# Substitutions in a minibinder against a PTS EIIA type-2 domain

The target is a PTS EIIA type-2 domain-containing protein from the Terrabacteria group. Its site combines a largely hydrophobic helical face with adjoining strands and loops.

Target sequence: MADVFNRKYIFLEKELPDQQAVFRFIAKQAVALQLAKKEQLVLKALEKREAEMSTGMQDGIAIPHAISSDIQQAAVLFVRTTKPVSEWETFDNTQVKQIIAMLVPADSTQAHLQILANFATTLIDENQRQALTNCQTAAEVYTFLTKEINANID

Starting minibinder, 70 residues: PSLEEVKESKLNMAREKVANWGGKDPQDLLKEVTDSFINEISPDDEESDLFGSLRIVIKEVWKLMAKAQQ

Here is the predicted structure of the unmutated complex.
Amino acid sequence: MADVFNRKYIFLEKELPDQQAVFRFIAKQAVALQLAKKEQLVLKALEKREAEMSTGMQDGIAIPHAISSDIQQAAVLFVRTTKPVSEWETFDNTQVKQIIAMLVPADSTQAHLQILANFATTLIDENQRQALTNCQTAAEVYTFLTKEINANID
Amino acid sequence: PSLEEVKESKLNMAREKVANWGGKDPQDLLKEVTDSFINEISPDDEESDLFGSLRIVIKEVWKLMAKAQQ
């Protein structure tokens, strides 16, 4: 079973001024990490889903996703920025600073629905949002994602 | 059914579950909603839109629960 979580998918202290910059960063990393082949296709997939409904949620958390035949394996990328990301609407009017992006192959979307459900179930709890925010290292973020979110899968 | 019709049907189901919340913990309610969505997937559902449909339902429930806690 492919592991969607990896310490290499965690990026902290990034300076990304707006949503487009975040999407371009994610697309670039997807190719660099060999999760996808063409940056532009990942970027377009992120933009397509975002245009359907903003992925900004609560307390500066966004959960964007890309579904594309160009994506070779499913992965969860985490990005935290040093400053708020502009042009990303949330339903509580907070500014996005923490991004949990899911990259999903077009032929395996059903197999990864539980991961999305687990993110939401974990992060609807204010204490869990605070715990994520308090993670200071990639190792701590990785442990949070695998312990709190992956445990709900099993 | 069209993509928009599937999304609206799922949203109405989510709204009904929140309206009948009955004091459940928000995590328990959201888990119930997402389990129901995943367990009720039909062979007729478009594979490529399932993820997007679940996200829409999740955001609606999450937003409504956050509002109800005021």
């Amino acid at each position: 079973m492919a592991d969607v979580f990896n310490r290499k998918y965690i990026f902290l202290e990034k300076e990304l001024p707006d949503q487009q910059a975040v999407f371009r960063f994610i697309a670039k990393q997807a190719v660099a990490l060999q999760l996808a082949k063409k940056e532009q296709l990942v970027l377009k997939a992120l933009e397509k889903r975002e245009a359907e409904m903003s992925t900004g949620m609560q307390d500066g958390i966004a959960i964007p996703h890309a579904i594309s035949s160009d994506i070779q394996q499913a992965a969860v990328l985490f990005v935290r920025t040093t400053k708020p990301v502009s042009e990303w609407e949330t339903f509580d009017n907070t500014q996005v600073k923490q991004i949990i992006a899911m990259l999903v192959p077009a032929d395996s979307t059903q197999a990864h629905l539980q991961i999305l459900a687990n993110f939401a179930t974990t992060l609807i709890d204010e204490n869990q949002r605070q715990a994520l925010t308090n993670c200071q290292t990639a190792a701590e973020v990785y442990t949070f994602l695998t312990k709190e979110i992956n445990a709900n899968i099993d | 059914p069209s993509l928009e019709e599937v999304k609206e049907s799922k949203l109405n189901m989510a709204r009904e579950k929140v309206a009948n919340w009955g004091g459940k913990d928000p995590q328990d309610l959201l888990k119930e909603v997402t389990d129901s969505f995943i367990n009720e997937i039909s062979p007729d559902d478009e594979e490529s839109d399932l993820f997007g449909s679940l996200r829409i339902v999740i955001k609606e429930v999450w937003k409504l629960m956050a509002k109800a806690q005021q």

The binder's second and third helices lie against target Leu113, Leu116, Ala117, Ala120 and Ile124, and the third also reaches target loop residues Met53, Met57 and Phe91. Every structure and binding outcome here comes from computation, not experiment. Each round modifies the current lead, initially the starting design.

## Round 1: R55L

Where R55L is made, predicted affinity is about preserved. Binder Arg55, in helix 3, hydrogen-bonds to the backbone of target Arg49 and Met53. Leucine gives up those bonds but keeps contact with target Met53 and His65 and adds Thr55 and Ile63, which may compensate. The lead retains arginine.

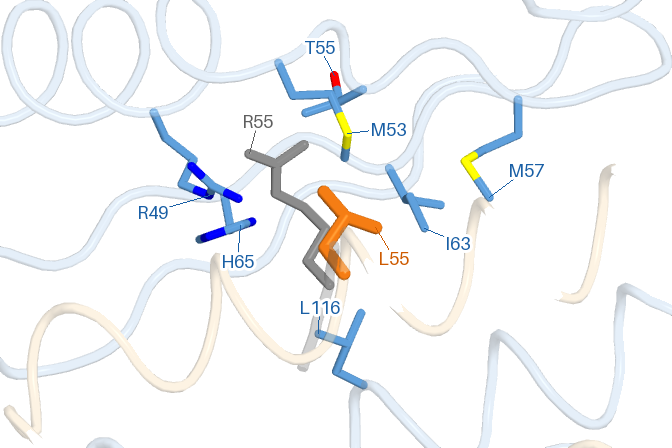
R55L near target Arg49, Met53 and His65, with the old side chain gray, the new one orange and target residues blue. These views use one predicted model apiece and draw its polar contacts as dashes; the discussion ignores those that don't recur across predictions.

## Round 2: Q27K and W62F

Variant Q27K/W62F has far lower predicted affinity than the current lead. In binder helix 2, Lys27 touches target Thr121 but loses glutamine's hydrogen bond to that residue's backbone and its contacts with Ile124 and Asp125. In helix 3, Phe62 keeps tryptophan's hydrophobic partners but cannot hydrogen-bond to target Gln58. Either change could be responsible, and neither is kept.

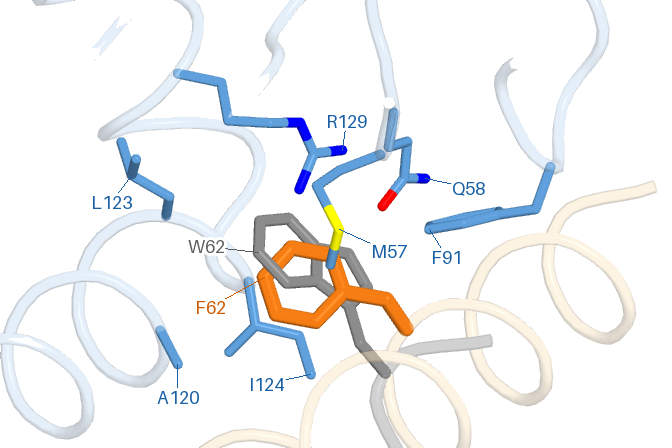
W62F among target Met57, Gln58, Phe91 and Ile124.

## Round 3: W62N

W62N is predicted to strongly disfavor binding and is set aside. Binder Trp62 lies against target Met57, Gln58, Phe91, Leu123 and Ile124. The variant cannot be placed reliably, but small, polar asparagine probably leaves this mostly hydrophobic pocket unfilled.

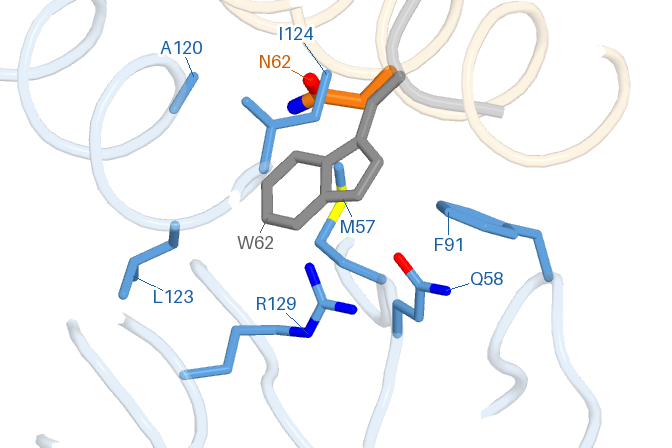
W62N laid onto the earlier design's pose, with target Met57, Phe91 and Leu123.

## Round 4: Q27W

As a variant of the current lead, Q27W is a far weaker predicted binder and is dropped. No dependable pose emerges. Losing binder Gln27's hydrogen bond to the target Thr121 backbone, or adding bulk beside target Ile124 and Asp125, may be the cause.

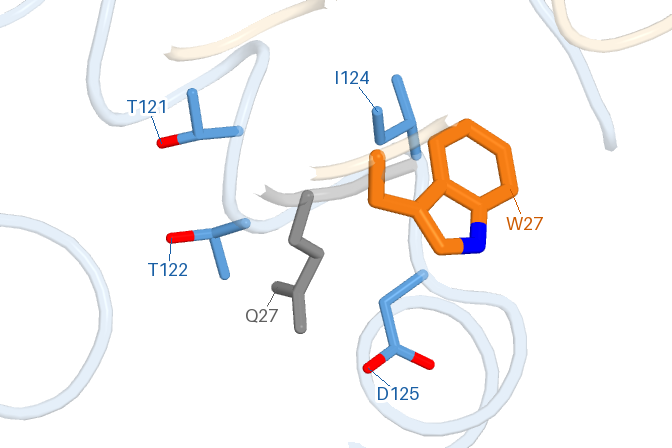
Q27W beside target Thr121, Ile124 and Asp125.

## Round 5: W62E

In the W62E variant, modelled recognition of the target is far poorer than in the current lead. Its placement is uncertain, but glutamate would remove the aromatic surface and bring a charge among nonpolar side chains, where shedding water is costly. Binder Trp62 stays.

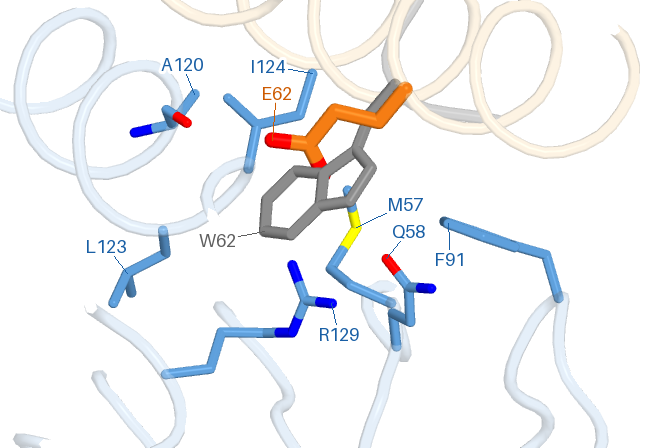
W62E superimposed on the earlier design's pose, with target Met57, Phe91 and Ile124.

## Round 6: W62F

Computed scoring places W62F far below the current lead, which is unchanged. This substitution thus suffices for a large predicted loss without Q27K, whose own effect remains unknown. No reliable pose is available, although the result suggests that an aromatic ring alone cannot replace the larger indole.

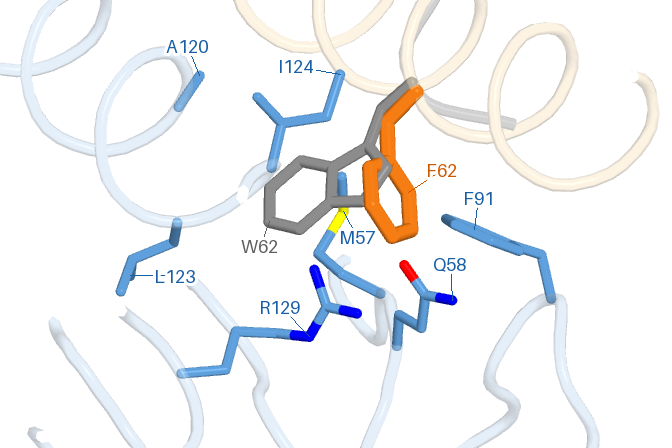
W62F overlaid on the earlier design's pose, with target Gln58, Phe91 and Leu123.

## Round 7: I56E

Where I56E is made, predicted affinity climbs, and the variant becomes the current lead. Both side chains at this helix 3 position touch target Met53. Elsewhere, binder Gln27 gains packing against target Thr121, and binder Phe51 against target Thr109. Glutamate may better suit a partly exposed position, but the local contacts do not explain the gain.

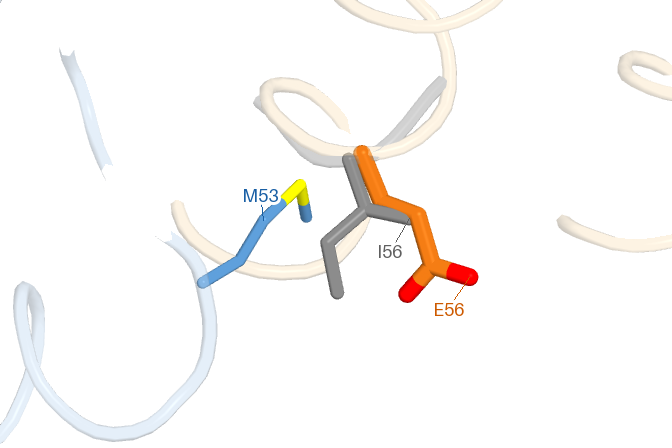
I56E next to target Met53.

## Round 8: I58F

Variant I58F shows far lower computed affinity than the current lead and is discarded. Binder Ile58, in helix 3, rests against target Leu116 and Ala120. The variant's binding geometry is unresolved; a rigid phenyl ring is plausibly too large for this space between helices.

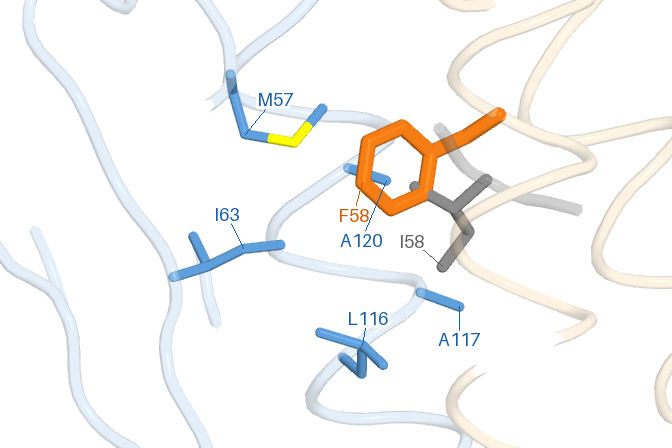
I58F with target Leu116, Ala117 and Ala120.

## Round 9: W62F

On the lead carrying I56E, W62F is predicted to strongly disfavor binding. Binder Phe62 contacts target Met57, Phe91, Ala120, Leu123 and Ile124 but loses Gln58, and binder Gln27 loses contact with target Ile124. Tryptophan is retained, and its advantage probably lies in its size, its ring NH donor or both.

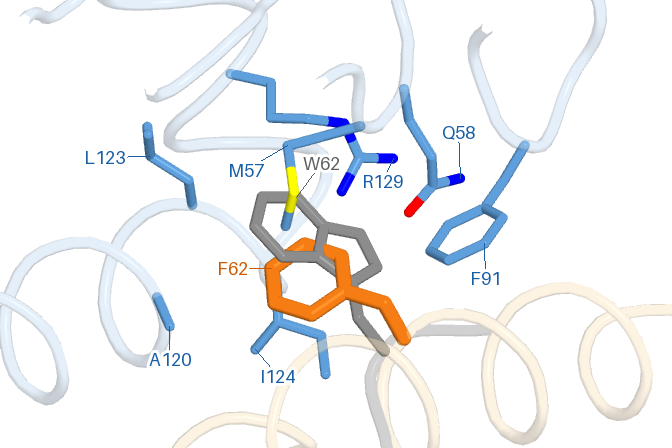
W62F surrounded by target Met57, Gln58, Phe91 and Ala120.

## Round 10: L30E and D45L

The L30E/D45L variant is expected to bind far more weakly than the current lead and is not kept. Binder Leu30, in helix 2, covers target Ala120, Thr121 and Ile124, whereas binder loop residue Asp45 only grazes target Gln110. Burying a charge at position 30 seems the likelier cause, but there is no trustworthy pose and the substitutions are not separated.

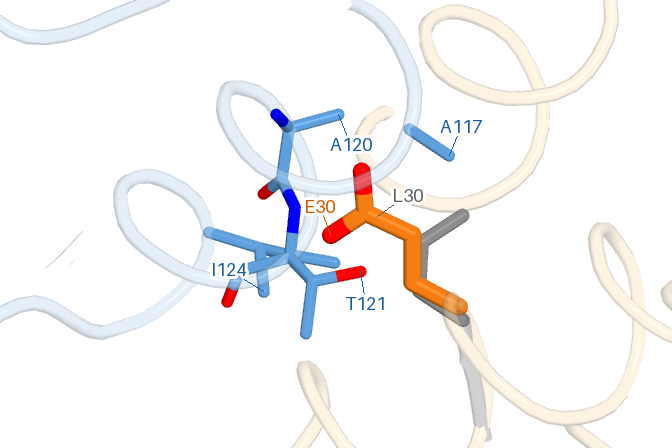
L30E laid onto the earlier design's pose, with target Ala120, Thr121 and Ile124.

## Round 11: E47L and K63Y

In the E47L/K63Y variant, predicted recognition improves over the current lead, and both helix 3 substitutions are carried forward. Binder Glu47 scarcely reaches target Thr109, whereas Leu47 sits against target Ser108. Binder Tyr63 keeps lysine's contact with target Phe91, now pairing two aromatic side chains.

Binder Ser48 gains a hydrogen bond to target Arg49, while binder Asp49 loses both its salt bridge to that arginine and its proximity to the like-charged target Glu52. The gain cannot be assigned to either substitution from this round.

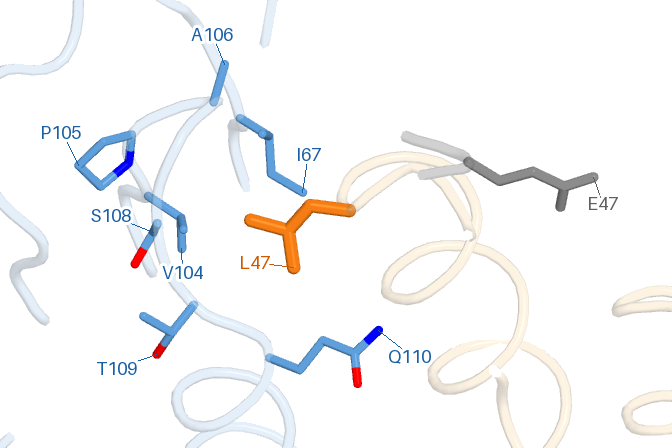
E47L near target Ser108, Thr109 and Gln110, with the old binder laid onto the new pose.

## Round 12: R55S

Computed scoring places R55S about level with the current lead, so it is not adopted. Binder Arg55 contacts target Met53, Thr55 and His65 and hydrogen-bonds to the Met53 backbone. Serine instead hydrogen-bonds to target Arg49, and binder Ser48 gains contact with target Ile67. Gains and losses appear to cancel.

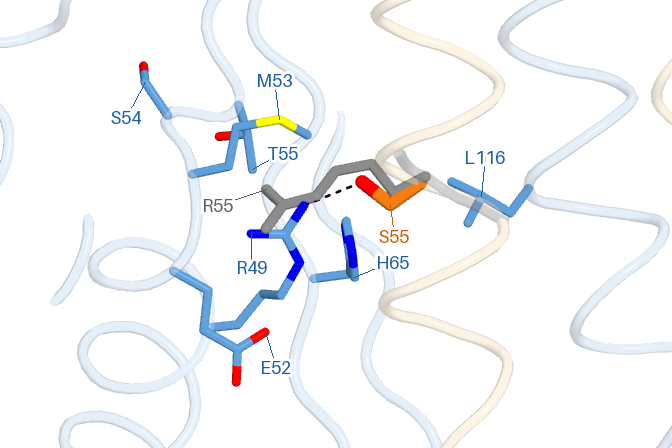
R55S with target Arg49, Met53, Thr55 and His65.

## Round 13: V61F

Where V61F is made, modelled affinity rises, giving a new lead. Binder Val61, in helix 3, hardly reaches target Ile124, but the longer phenylalanine packs against it, probably burying more hydrophobic surface. Binder Trp62 also switches its hydrogen bond from target Gln58 to the Ala120 backbone, and binder Lys59 gains one to the target Gly56 backbone.

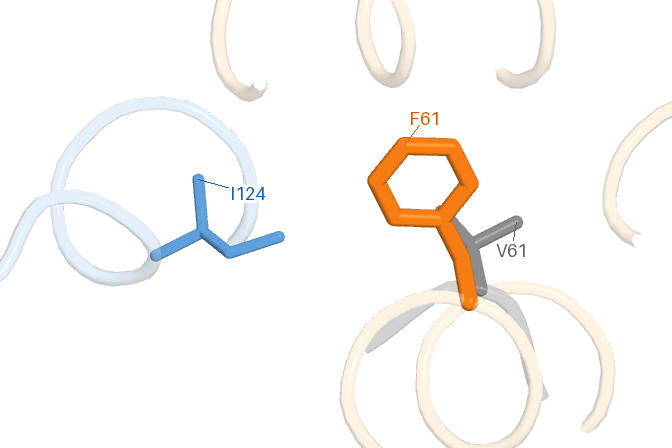
V61F beside target Ile124.

## Round 14: Y63K

Variant Y63K has predicted affinity similar to the current lead, which keeps tyrosine. Either side chain lies against target Phe91, lysine presumably through its methylene groups. This reversion suggests that the ring is dispensable and that E47L mattered more in round 11, although the background now differs.

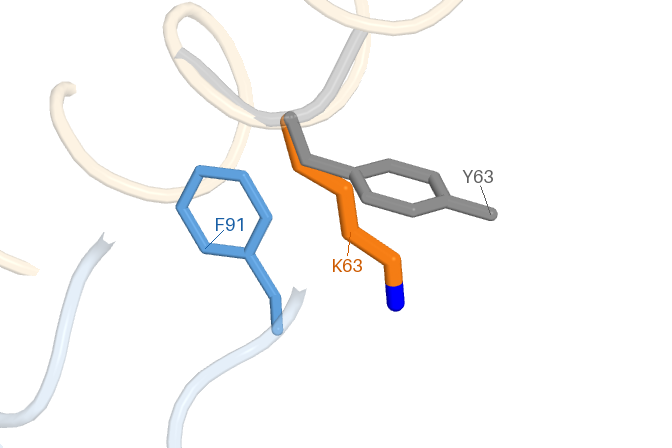
Y63K next to target Phe91.

## Round 15: R55S

On the lead carrying V61F, R55S is predicted to favor binding and is carried forward. Here binder Arg55 hydrogen-bonds to the target backbone but also holds its positive charge close to target Arg49. Serine replaces that pairing with a hydrogen bond to Arg49, and binder Ser48 again meets target Ile67. Relief of a repulsion not evident in round 12 may explain the different outcome.

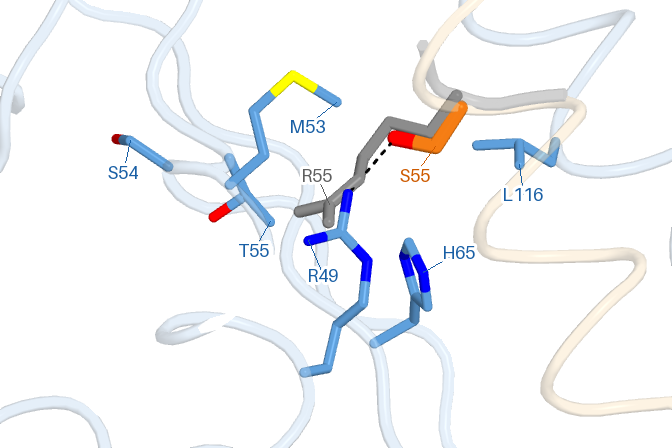
R55S among target Arg49, Met53 and His65.

## Round 16: I58Q and K59W

As a variant of the current lead, I58Q/K59W is a weaker predicted binder and is set aside. Binder Gln58 hydrogen-bonds to the target Ala117 backbone but gives up isoleucine's contact with Leu116. Binder Trp59 keeps target Met53, Ser54 and Met57 and adds Ile63, but loses Phe91 and lysine's bond to the Gly56 backbone. Binder Thr34 and Ile38 also lose packing against the target helix, suggesting a shift that either substitution could cause.

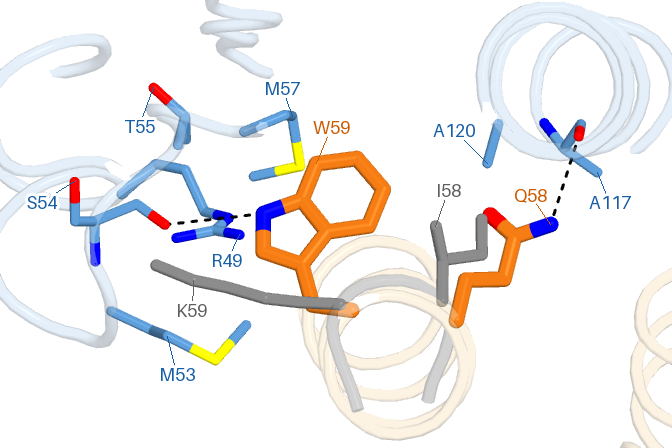
K59W and I58Q with target Met53, Ser54, Met57, Ala117 and Ala120.

## Round 17: D35Y

In the D35Y variant, computed recognition roughly equals that of the current lead, which stands. Binder Asp35, in helix 2, only brushes target Gln114, and tyrosine finds no persistent partner. The position probably lies too near the edge of the interface for the ring to help.

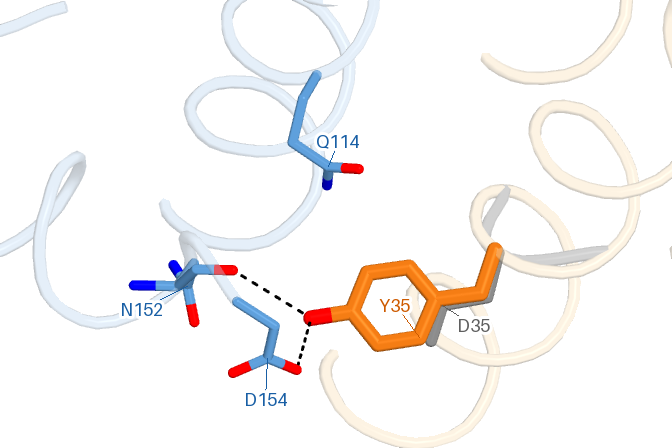
D35Y with target Gln114, Asn152 and Asp154.

## Round 18: A66V

Computed scoring places A66V roughly level with the current lead, and alanine stays. Late in binder helix 3, valine packs against target Gln58 and Phe91, which alanine only skims. However, binder Lys59 loses its bond to the target Gly56 backbone, and binder Trp62 trades its bond to target Ala120 for one to Gln58. These shifts may offset the added packing.

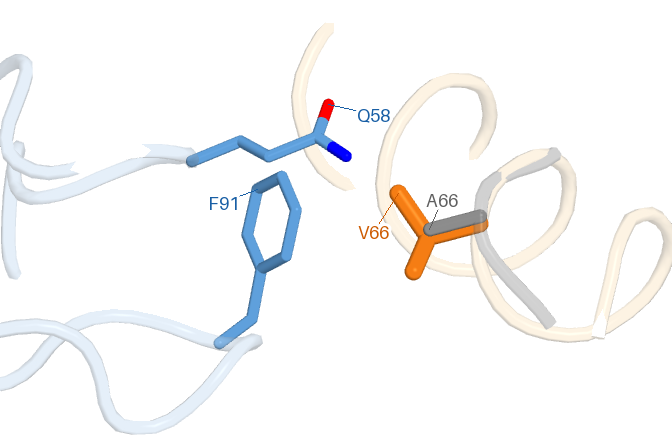
A66V beside target Gln58 and Phe91.

## Final design: E47L, R55S, I56E, V61F and K63Y

The best design overall is the round 15 variant. Its predicted binding ranks far above the starting design's, and its interface is modelled with confidence.

Final sequence: PSLEEVKESKLNMAREKVANWGGKDPQDLLKEVTDSFINEISPDDELSDLFGSLSEVIKEFWYLMAKAQQ

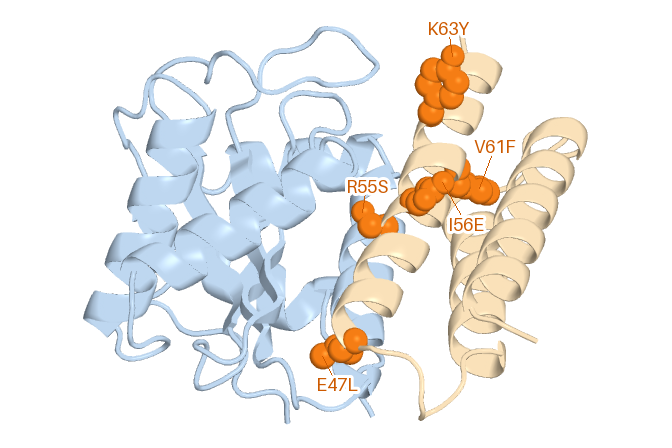
The final complex, with the target pale blue, the binder pale orange and side chains that differ from the start as orange spheres.

## What the target wants from a binder

The predictions favor tryptophan at binder position 62, in the pocket lined by target Met57, Phe91, Leu123 and Ile124. They also favor aliphatic binder Leu30 and Ile58 against the target helix, with binder Gln27 and Lys59 hydrogen-bonding to the target backbone, though positions 30 and 59 are varied only in paired substitutions. Binder Phe51 and Leu54 pack around target Leu113 and Leu116 but are untested.

Around this core, the models prefer binder Phe61 reaching target Ile124, glutamate at binder position 56, and binder Leu47 with either tyrosine or lysine at 63. Once Phe61 is present, they prefer small, neutral serine to arginine at binder position 55, beside target Arg49. They disfavor phenylalanine or small polar residues at binder position 62, aromatic bulk at 27 or 58, and probably a charge at 30. Larger side chains at peripheral positions 35 and 66 bring no predicted gain.